The starting design is an 88-residue minibinder, built from a helix and several strands, that finds no well-defined seat on its target, a pentapeptide repeat-containing protein from Rhizobiaceae. Every structure and binding change here is a computational prediction, unconfirmed by measurement.

Target sequence: MSSLFERLVWQAGAEFRQGRNIGGAALGRFAGISAAALLLASGAAQSAFAGDCDNVVAAPGIDWSSCSKTNIMLPGSDLHGANLAGAHFDSTDLSNANLTSANLEKATLVRTWLKNARAEGTNFAKIEAYRSDFSNVVANGATFANAELQRAEFSGAQLANVDFQKAELGRADFDKAVLTGVNFSFANLSRATLSGVTIQGPVTFGGAFLYLTRIEGIDLSAATGLVQTQVNLACGDQTTILPPGLKAPGSWPCPPDDKD

Starting binder: MSKYLKVEVRELSDDDEPLPDSETYKFLLDFVEDEEEAIEDMKDLGEALVRVFEKNGVEVKDVKETDKEVIIYAEYDGKKYRITVTPV

Folding the sequences together gives this model.
């Protein structure tokens, strides 16, 4: 008996120290140090495979692939259809930008401002977007597959047919977002806020990690892939509506968030 | 400031009373600037424990998380356990 828990406790300790596959809190701790190290490594590699980085004027279809655009002001920029793959936008203002159909695969968006951006059909797969602000983004048809989105802000976002498969969404905030046909399969939603969302169609949770995920007051009756062991980890209340066959655990309601 | 996270694993009776045997583990807190970061690390370790338990056939029945501790109630092989994480 003790040898099992010894192995599992040490395994959890090892995963906690790695910080990569467990959740965004570990990435958040490294943001001051690890973000600087990642930026230095990205800067060294950038010079070999950059797009047209000397073209400093945002334009539709521009090729800024692997370019460094950190700490700059690009509000309202028209970047629709742009190639932004692997670009660095850390701490950049992209509020109100038009990113419709742009490719941001593997871009870095750490602490990037994307409030009110247009991002229909945008490829955000595999982005690094710790503490990014997607508030009120219109991202219908976008993909965030395998994205690092710990502590990202999605408040008020329009998310029809969005793919978050395998995304790291620890502590992400979806308050007042509209979810229609959203795929959270295998996503890490630990401590994410889903309370306050409007669900207007199927939302898929197969394999998602819902550790202390806030689901108070939301209607999950049409959710798919949701199982009792996921509900047992989450934080709902008496107004949460669950799919048929699932039951509210006795632990509900959870204590208030540690931010009071 | 706290220097360690302590994990205690304790078996419970069928009436949820703590049994006398427990096992304790300590994890050094690296890069902790203040108590808020220690609390974040405590919560992250609690999350990692739940994830590892669920993957290895330990059924997590309940989790209680505050700024002082994480308490995990689990079952394995017909036995009940309480696992606590505290900064020390």
């Amino acid at each position: 008996m003790s040898s099992l828990f010894e192995r599992l406790v040490w395994q959890a300790g090892a995963e906690f120290r790695q910080g990569r596959n467990i959740g965004g809190a570990a990435l958040g701790r490294f943001a001051g140090i690890s973000a600087a190290a990642l930026l230095l490594a990205s800067g060294a590699a950038q010079s070999a495979f950059a797009g047209d980085c000397d073209n400093v004027v945002a334009a539709p279809g521009i090729d800024w692939s692997s370019c460094s655009k950190t700490n700059i002001m690009l509000p309202g920029s028209d970047l629709h259809g742009a190639n932004l793959a692997g670009a660095h936008f850390d701490s950049t203002d992209l509020s109100n930008a038009n990113l419709t159909s742009a490719n941001l695969e593997k871009a870095t968006l750490v602490r990037t401002w994307l409030k009110n951006a247009r991002a229909e059909g945008t490829n955000f797969a595999k982005i690094e977007a710790y503490r990014s602000d997607f508030s009120n983004v219109v991202a219908n048809g976008a993909t965030f597959a395998n994205a690092e989105l710990q502590r990202a802000e999605f408040s008020g976002a329009q998310l029809a047919n969005v793919d978050f498969q395998k995304a790291e969404l620890g502590r992400a905030d979806f308050d007042k977002a509209v979810l229609t046909g959203v795929n959270f399969s295998f996503a890490n939603l630990s401590r994410a806020t889903l309370s306050g969302v409007t669900i207007q169609g199927p939302v898929t949770f197969g394999g998602a990690f819902l550790y202390l995920t806030r689901i108070e007051g939301i209607d999950l009756s049409a959710a798919t892939g949701l199982v009792q062991t996921q509900v047992n980890l989450a934080c709902g209340d008496q107004t949460t509506i669950l799919p048929p066959g699932l039951k509210a655990p006795g632990s509900w309601p959870c204590p208030p968030d540690d931010k009071d | 400031m706290s220097k360690y996270l302590k994990v205690e694993v304790r078996e419970l009776s069928d009436d949820d009373e703590p049994l006398p045997d427990s096992e304790t583990y300590k994890f050094l807190l690296d890069f902790v600037e203040d108590e808020e970061e220690a609390i974040e690390d405590m919560k992250d370790l609690g999350e990692a424990l739940v994830r590892v338990f669920e993957k290895n056939g330990v059924e997590v029945k309940d989790v209680k998380e505050t700024d002082k501790e994480v308490i995990i109630y689990a079952e394995y092989d017909g036995k009940k356990y309480r696992i606590t994480v505290t900064p020390v």

## Two asparagines

The binder's Phe53 lies in the helix and Glu65 in the third strand, neither with a reliable partner. What does F53N+E65N do to the interaction?

It is predicted to loosen it, so the starting design stays. This variant has no settled position either, leaving no contacts to explain why.

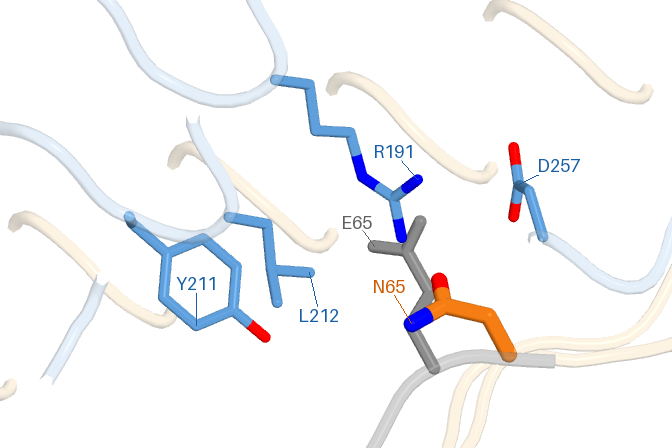
E65N near target Arg191, Tyr211 and Leu212, with the old side chain gray, the new one orange and target residues blue. Only one of the repeated predictions is pictured each time, with dashes for its possible hydrogen bonds; the description keeps to bonds found in a majority of the models.

## Loop and helix

The binder's Phe31, in a loop, and Arg51, in the helix, also lack defined contacts. Does F31D+R51K raise, lower or preserve binding?

It raises predicted binding, and both swaps carry forward. The binder now settles, with Asp31 grazing target Arg20 and Lys51 resting against target Phe209. An acid near arginine may help, but neither swap can be credited alone.

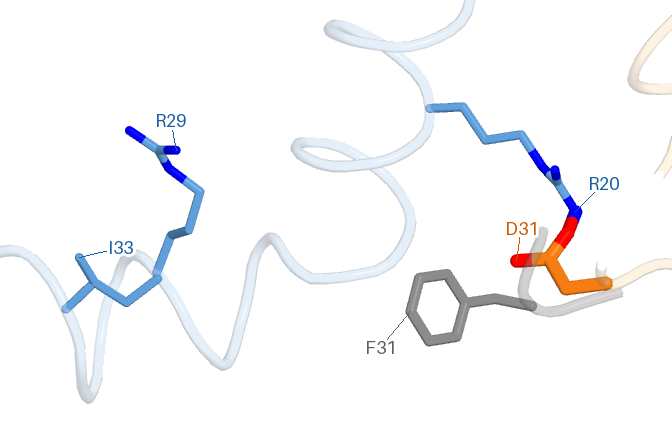
F31D with target Arg20, Arg29 and Ile33.

## Arginine at 28

In the binder's second strand, Leu28 makes a backbone hydrogen bond to target Arg17. Would you agree that L28R beats the best design so far?

No, predicted binding is about equal, and the swap is dropped. Arg28 only brushes Arg17, apparently offering little to another positive residue.

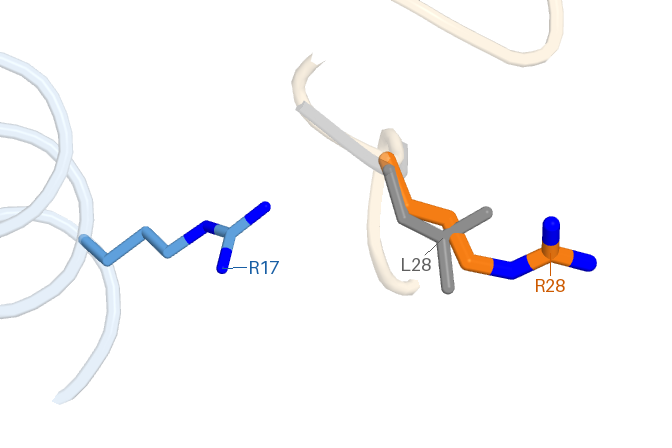
L28R beside target Arg17.

## Alanine at 41

The binder's helical Asp41 lies against target Phe16 and Arg20, forming a salt bridge with the latter. What does D41A do to the interaction?

Nothing notable: the modelled interaction holds, and Asp41 stays. Ala41 still meets Phe16, while binder Asp44 picks up a bridge to Arg20, which probably compensates.

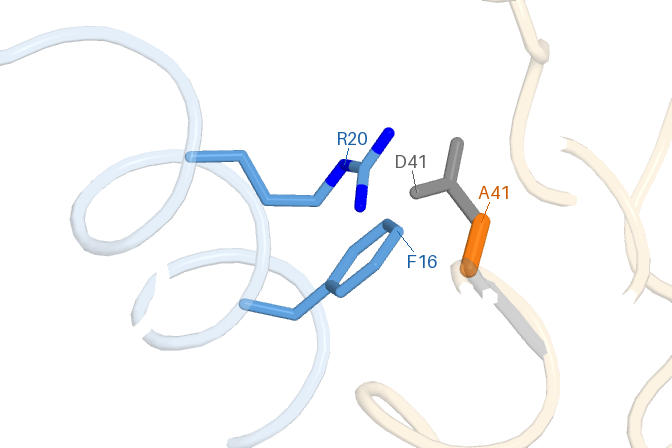
D41A with target Phe16 and Arg20.

## Glutamine at 23

Glu23, in the binder's second strand, just reaches target Ser2. Does E23Q raise, lower or preserve binding?

It lowers predicted binding and is set aside. The binder's placement becomes uncertain, which so faint a contact does not explain.

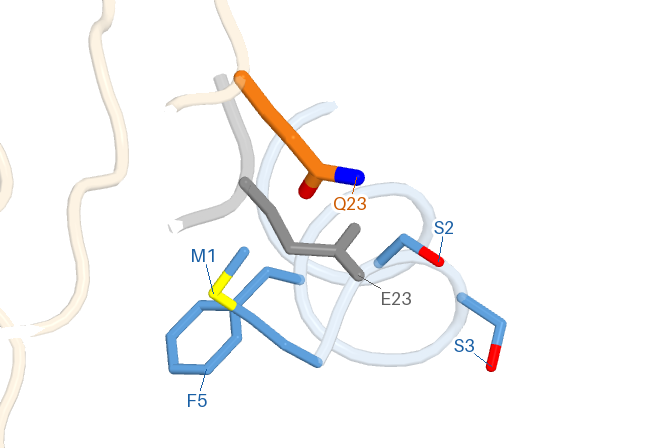
E23Q near target Met1, Ser2, Ser3 and Phe5.

## Alanine at 49

The binder's helical Leu49 nestles against target Val9 and Ala12. Is it fair to claim that L49A binds better?

No, it is computed to be about equal, and Leu49 stays. Ala49 hardly reaches Ala12, but binder Leu45 now meets that residue and binder Ile83 meets target Phe5, perhaps offsetting the lost packing.

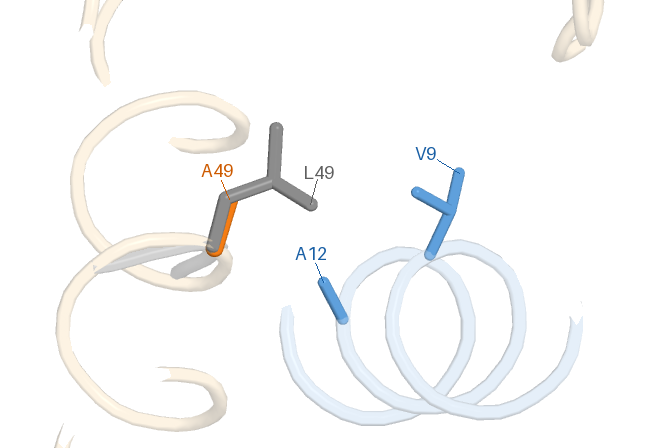
L49A with target Val9 and Ala12.

## Strand and loop

Binder Leu28 has its backbone bond to target Arg17, while the loop residue Asp34 has no consistent partner. How does L28R+D34T affect the interaction?

The predicted interaction holds steady, and neither swap is kept. Arg28 retains the bond, which needs no particular side chain, and Thr34 finds no lasting contact.

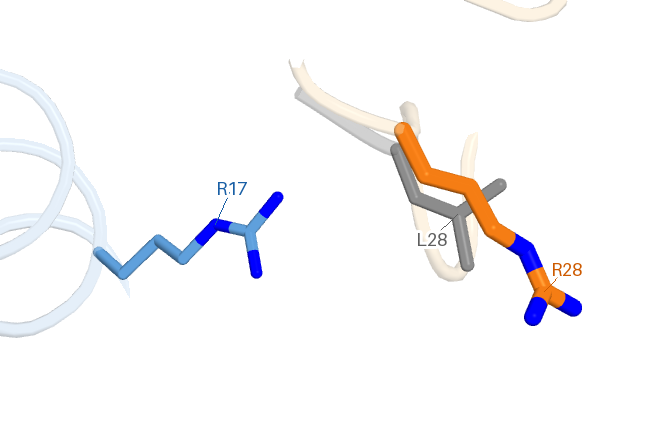
The L28R swap of this pair, beside target Arg17.

## Lysine at 48

Ala48, in the binder's helix, sits against target Ala12 and Phe16. Does A48K raise, lower or preserve binding?

It preserves modelled binding, so Ala48 stays. Lysine keeps both contacts and also reaches target Glu15. There seems to be room for a longer side chain, but little reward.

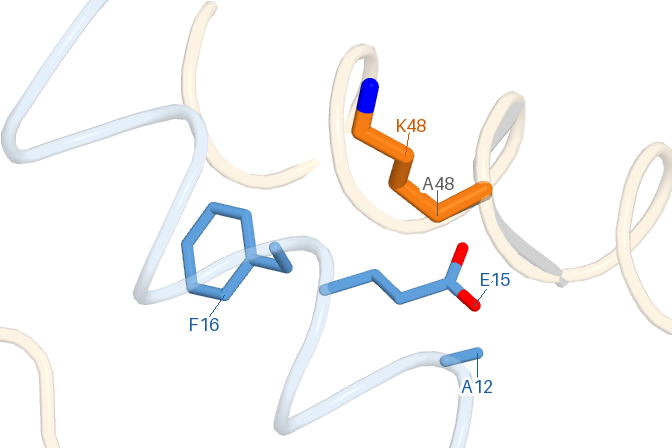
A48K with target Ala12, Glu15 and Phe16.

## Two acidic positions

Binder Asp31 grazes target Arg20. The helical Glu47 is busier: it hydrogen-bonds to target Ser190, bridges to Arg191, lies against Phe209 and Tyr211, and has a backbone hydrogen bond with Tyr211. Would you agree that D31E+E47N binds better?

No, it is predicted to bind worse and is discarded. No clear placement remains. A shorter, neutral asparagine plausibly cannot sustain Glu47's network, though D31E may contribute.

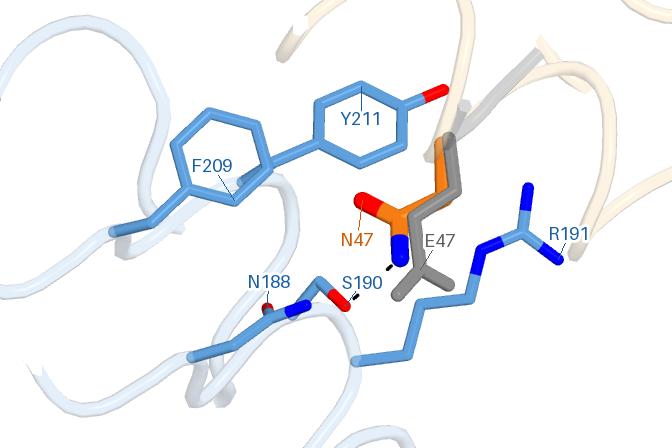
E47N among target Ser190, Arg191, Phe209 and Tyr211.

## Two conservative swaps

The binder's Tyr25, in the second strand, rests on target Glu6 and Val9; its Val70, in the fourth, skims target Tyr211. What does Y25F+V70I do to the interaction?

It loosens the predicted interaction, and both swaps are dropped. The binder no longer docks reliably. The missing hydroxyl or the extra bulk at 70 could be responsible.

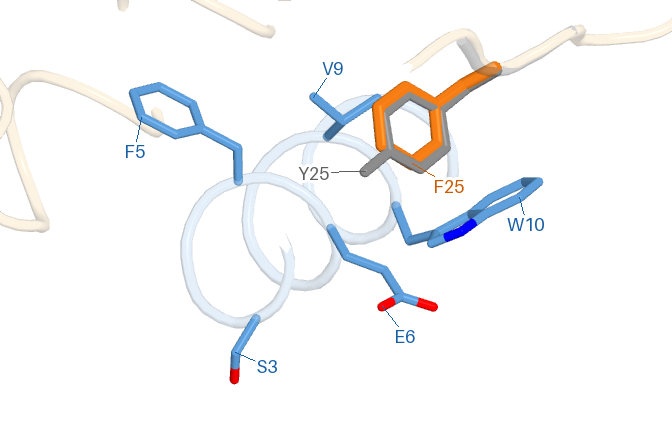
Y25F near target Glu6, Val9 and Trp10.

## Positions 25 and 47

Binder Tyr25 leans on target Glu6 and Val9, while Glu47 holds its network around target Arg191. Does Y25I+E47K raise, lower or preserve binding?

It lowers predicted binding sharply and is rejected. The variant has no dependable placement. Lysine near Arg191 probably turns attraction into repulsion, and isoleucine gives up a broad aromatic face, but their effects cannot be separated.

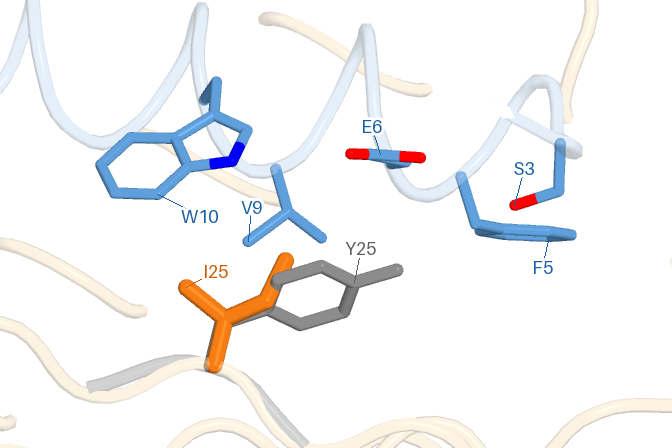
Y25I laid onto the earlier design's pose, near target Glu6, Val9 and Trp10.

## Leucine at 65

In the best design so far, third-strand Glu65 forms a salt bridge with target Arg191 and touches target Leu212. Would you agree that E65L binds better?

Yes, it is predicted to bind far better, and it carries forward. Leu65 lies against target Leu212, Cys254 and Pro255, a nonpolar patch that likely suits leucine better than a polar side chain.

Other contacts shift too. Binder Glu40 replaces Glu47 in bridging to Arg191, and binder Val60 lets go of target Asn232 and Leu233. The gain comes despite like charges drawing close: binder Glu36 to target Asp258, and binder Lys43 to Arg191.

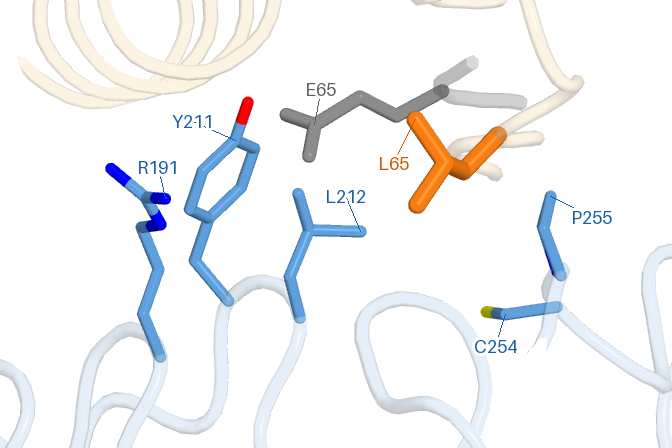
E65L with target Arg191, Leu212, Cys254 and Pro255.

## Position 41 revisited

With Leu65 in place, binder Asp41 still touches target Phe16 and bridges to target Arg20. What does D41A do now?

It greatly loosens the modelled interaction, so Asp41 stays. The binder loses its defined seat, although it tolerated this swap earlier. Perhaps binder Asp44 can no longer stand in once the interface has shifted.

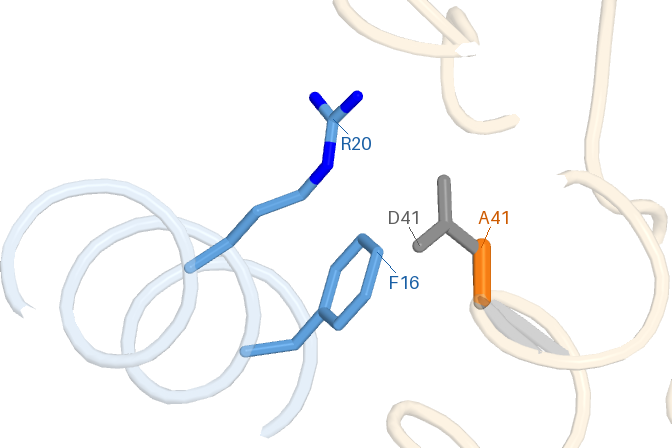
D41A laid onto the earlier design's pose, with target Phe16 and Arg20.

## Two aspartates

The binder's helical Leu45 presses on target Phe16, and its fifth-strand Tyr81 on target Met1 and Phe5. Does L45D+Y81D raise, lower or preserve binding?

It lowers computed binding steeply and is discarded. Asp45 only skims target Ala12 and Phe16, and Asp81 keeps just Phe5. Binder Leu28 also loses its bond to target Arg17, and binder Asp67 its contact with target Pro255. Placing charges against nonpolar side chains is the likely cost, at either position or both.

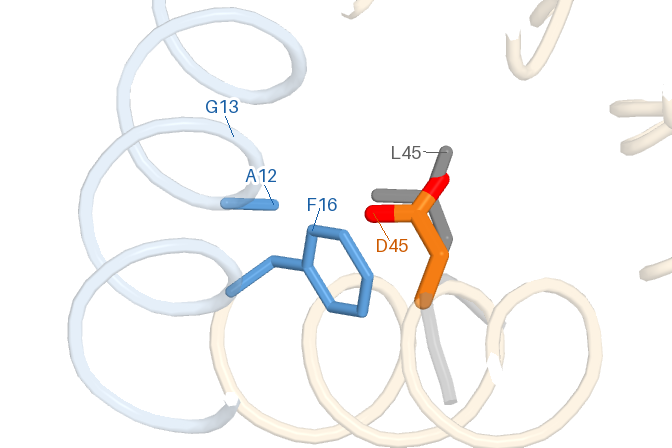
L45D with target Ala12, Gly13 and Phe16.

## Positions 23 and 51

Binder Glu23 now rests on target Met1, and binder Lys51 on target Phe209. Is it fair to claim that E23Q+K51R beats the best design so far?

Yes, it is predicted to bind better, and both swaps are kept. Gln23 brushes target Ser2 and Glu6, while Arg51 stays against Phe209. These contacts do not explain the gain. E23Q alone hurt before Leu65 arrived, so either that background or the pairing with Arg51 may matter.

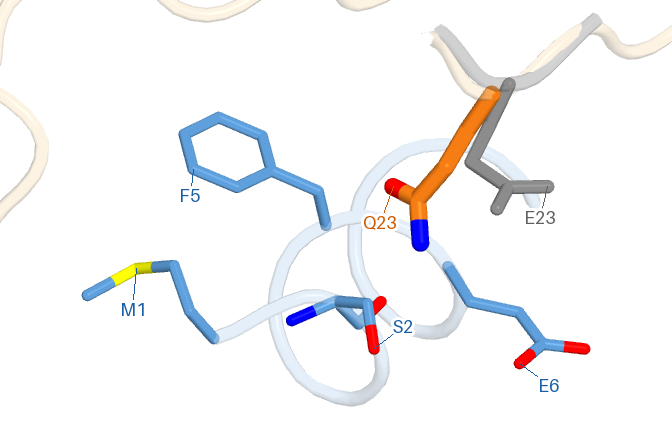
E23Q near target Met1, Ser2, Phe5 and Glu6.

## What this target wants

The best design overall is: MSKYLKVEVRELSDDDEPLPDSQTYKFLLDDVEDEEEAIEDMKDLGEALVRVFEKNGVEVKDVKLTDKEVIIYAEYDGKKYRITVTPV

With position 51 back to arginine, it differs from the start by E23Q+F31D+E65L. It has a confidently modelled interface and is predicted to bind far better than the starting design.

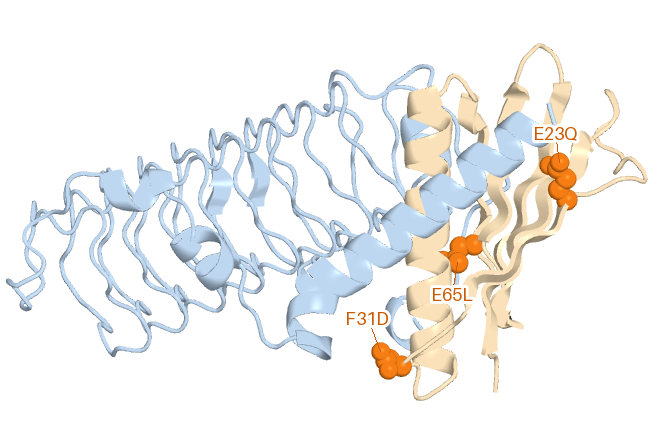
The final complex, with the target pale blue, the binder pale orange and side chains that differ from the start as orange spheres.

The predictions favor a binder that spans two surfaces. On the target's N-terminal helical stretch, Phe5, Val9, Trp10 and Phe16 are covered by aromatic and aliphatic side chains, including binder Tyr25, Phe27, Leu45 and Tyr81. Beside them, binder Asp30 and Asp41 pair with target Arg20, and Asp41 matters greatly once Leu65 is present.

On the second surface, the predictions favor leucine at binder position 65, against target Leu212, Cys254 and Pro255. Acids line the binder's helix nearby: Glu40 and Asp44 bridge to target Arg191, while Glu47 bonds to target Ser190 and Tyr211.

The predictions disfavor variants that put acids at binder positions 45 and 81, or replace Tyr25 or Glu47, though that evidence comes from paired swaps. Positions 28, 48 and 49 look more forgiving, but as D41A shows, tolerance is worth rechecking whenever the interface shifts.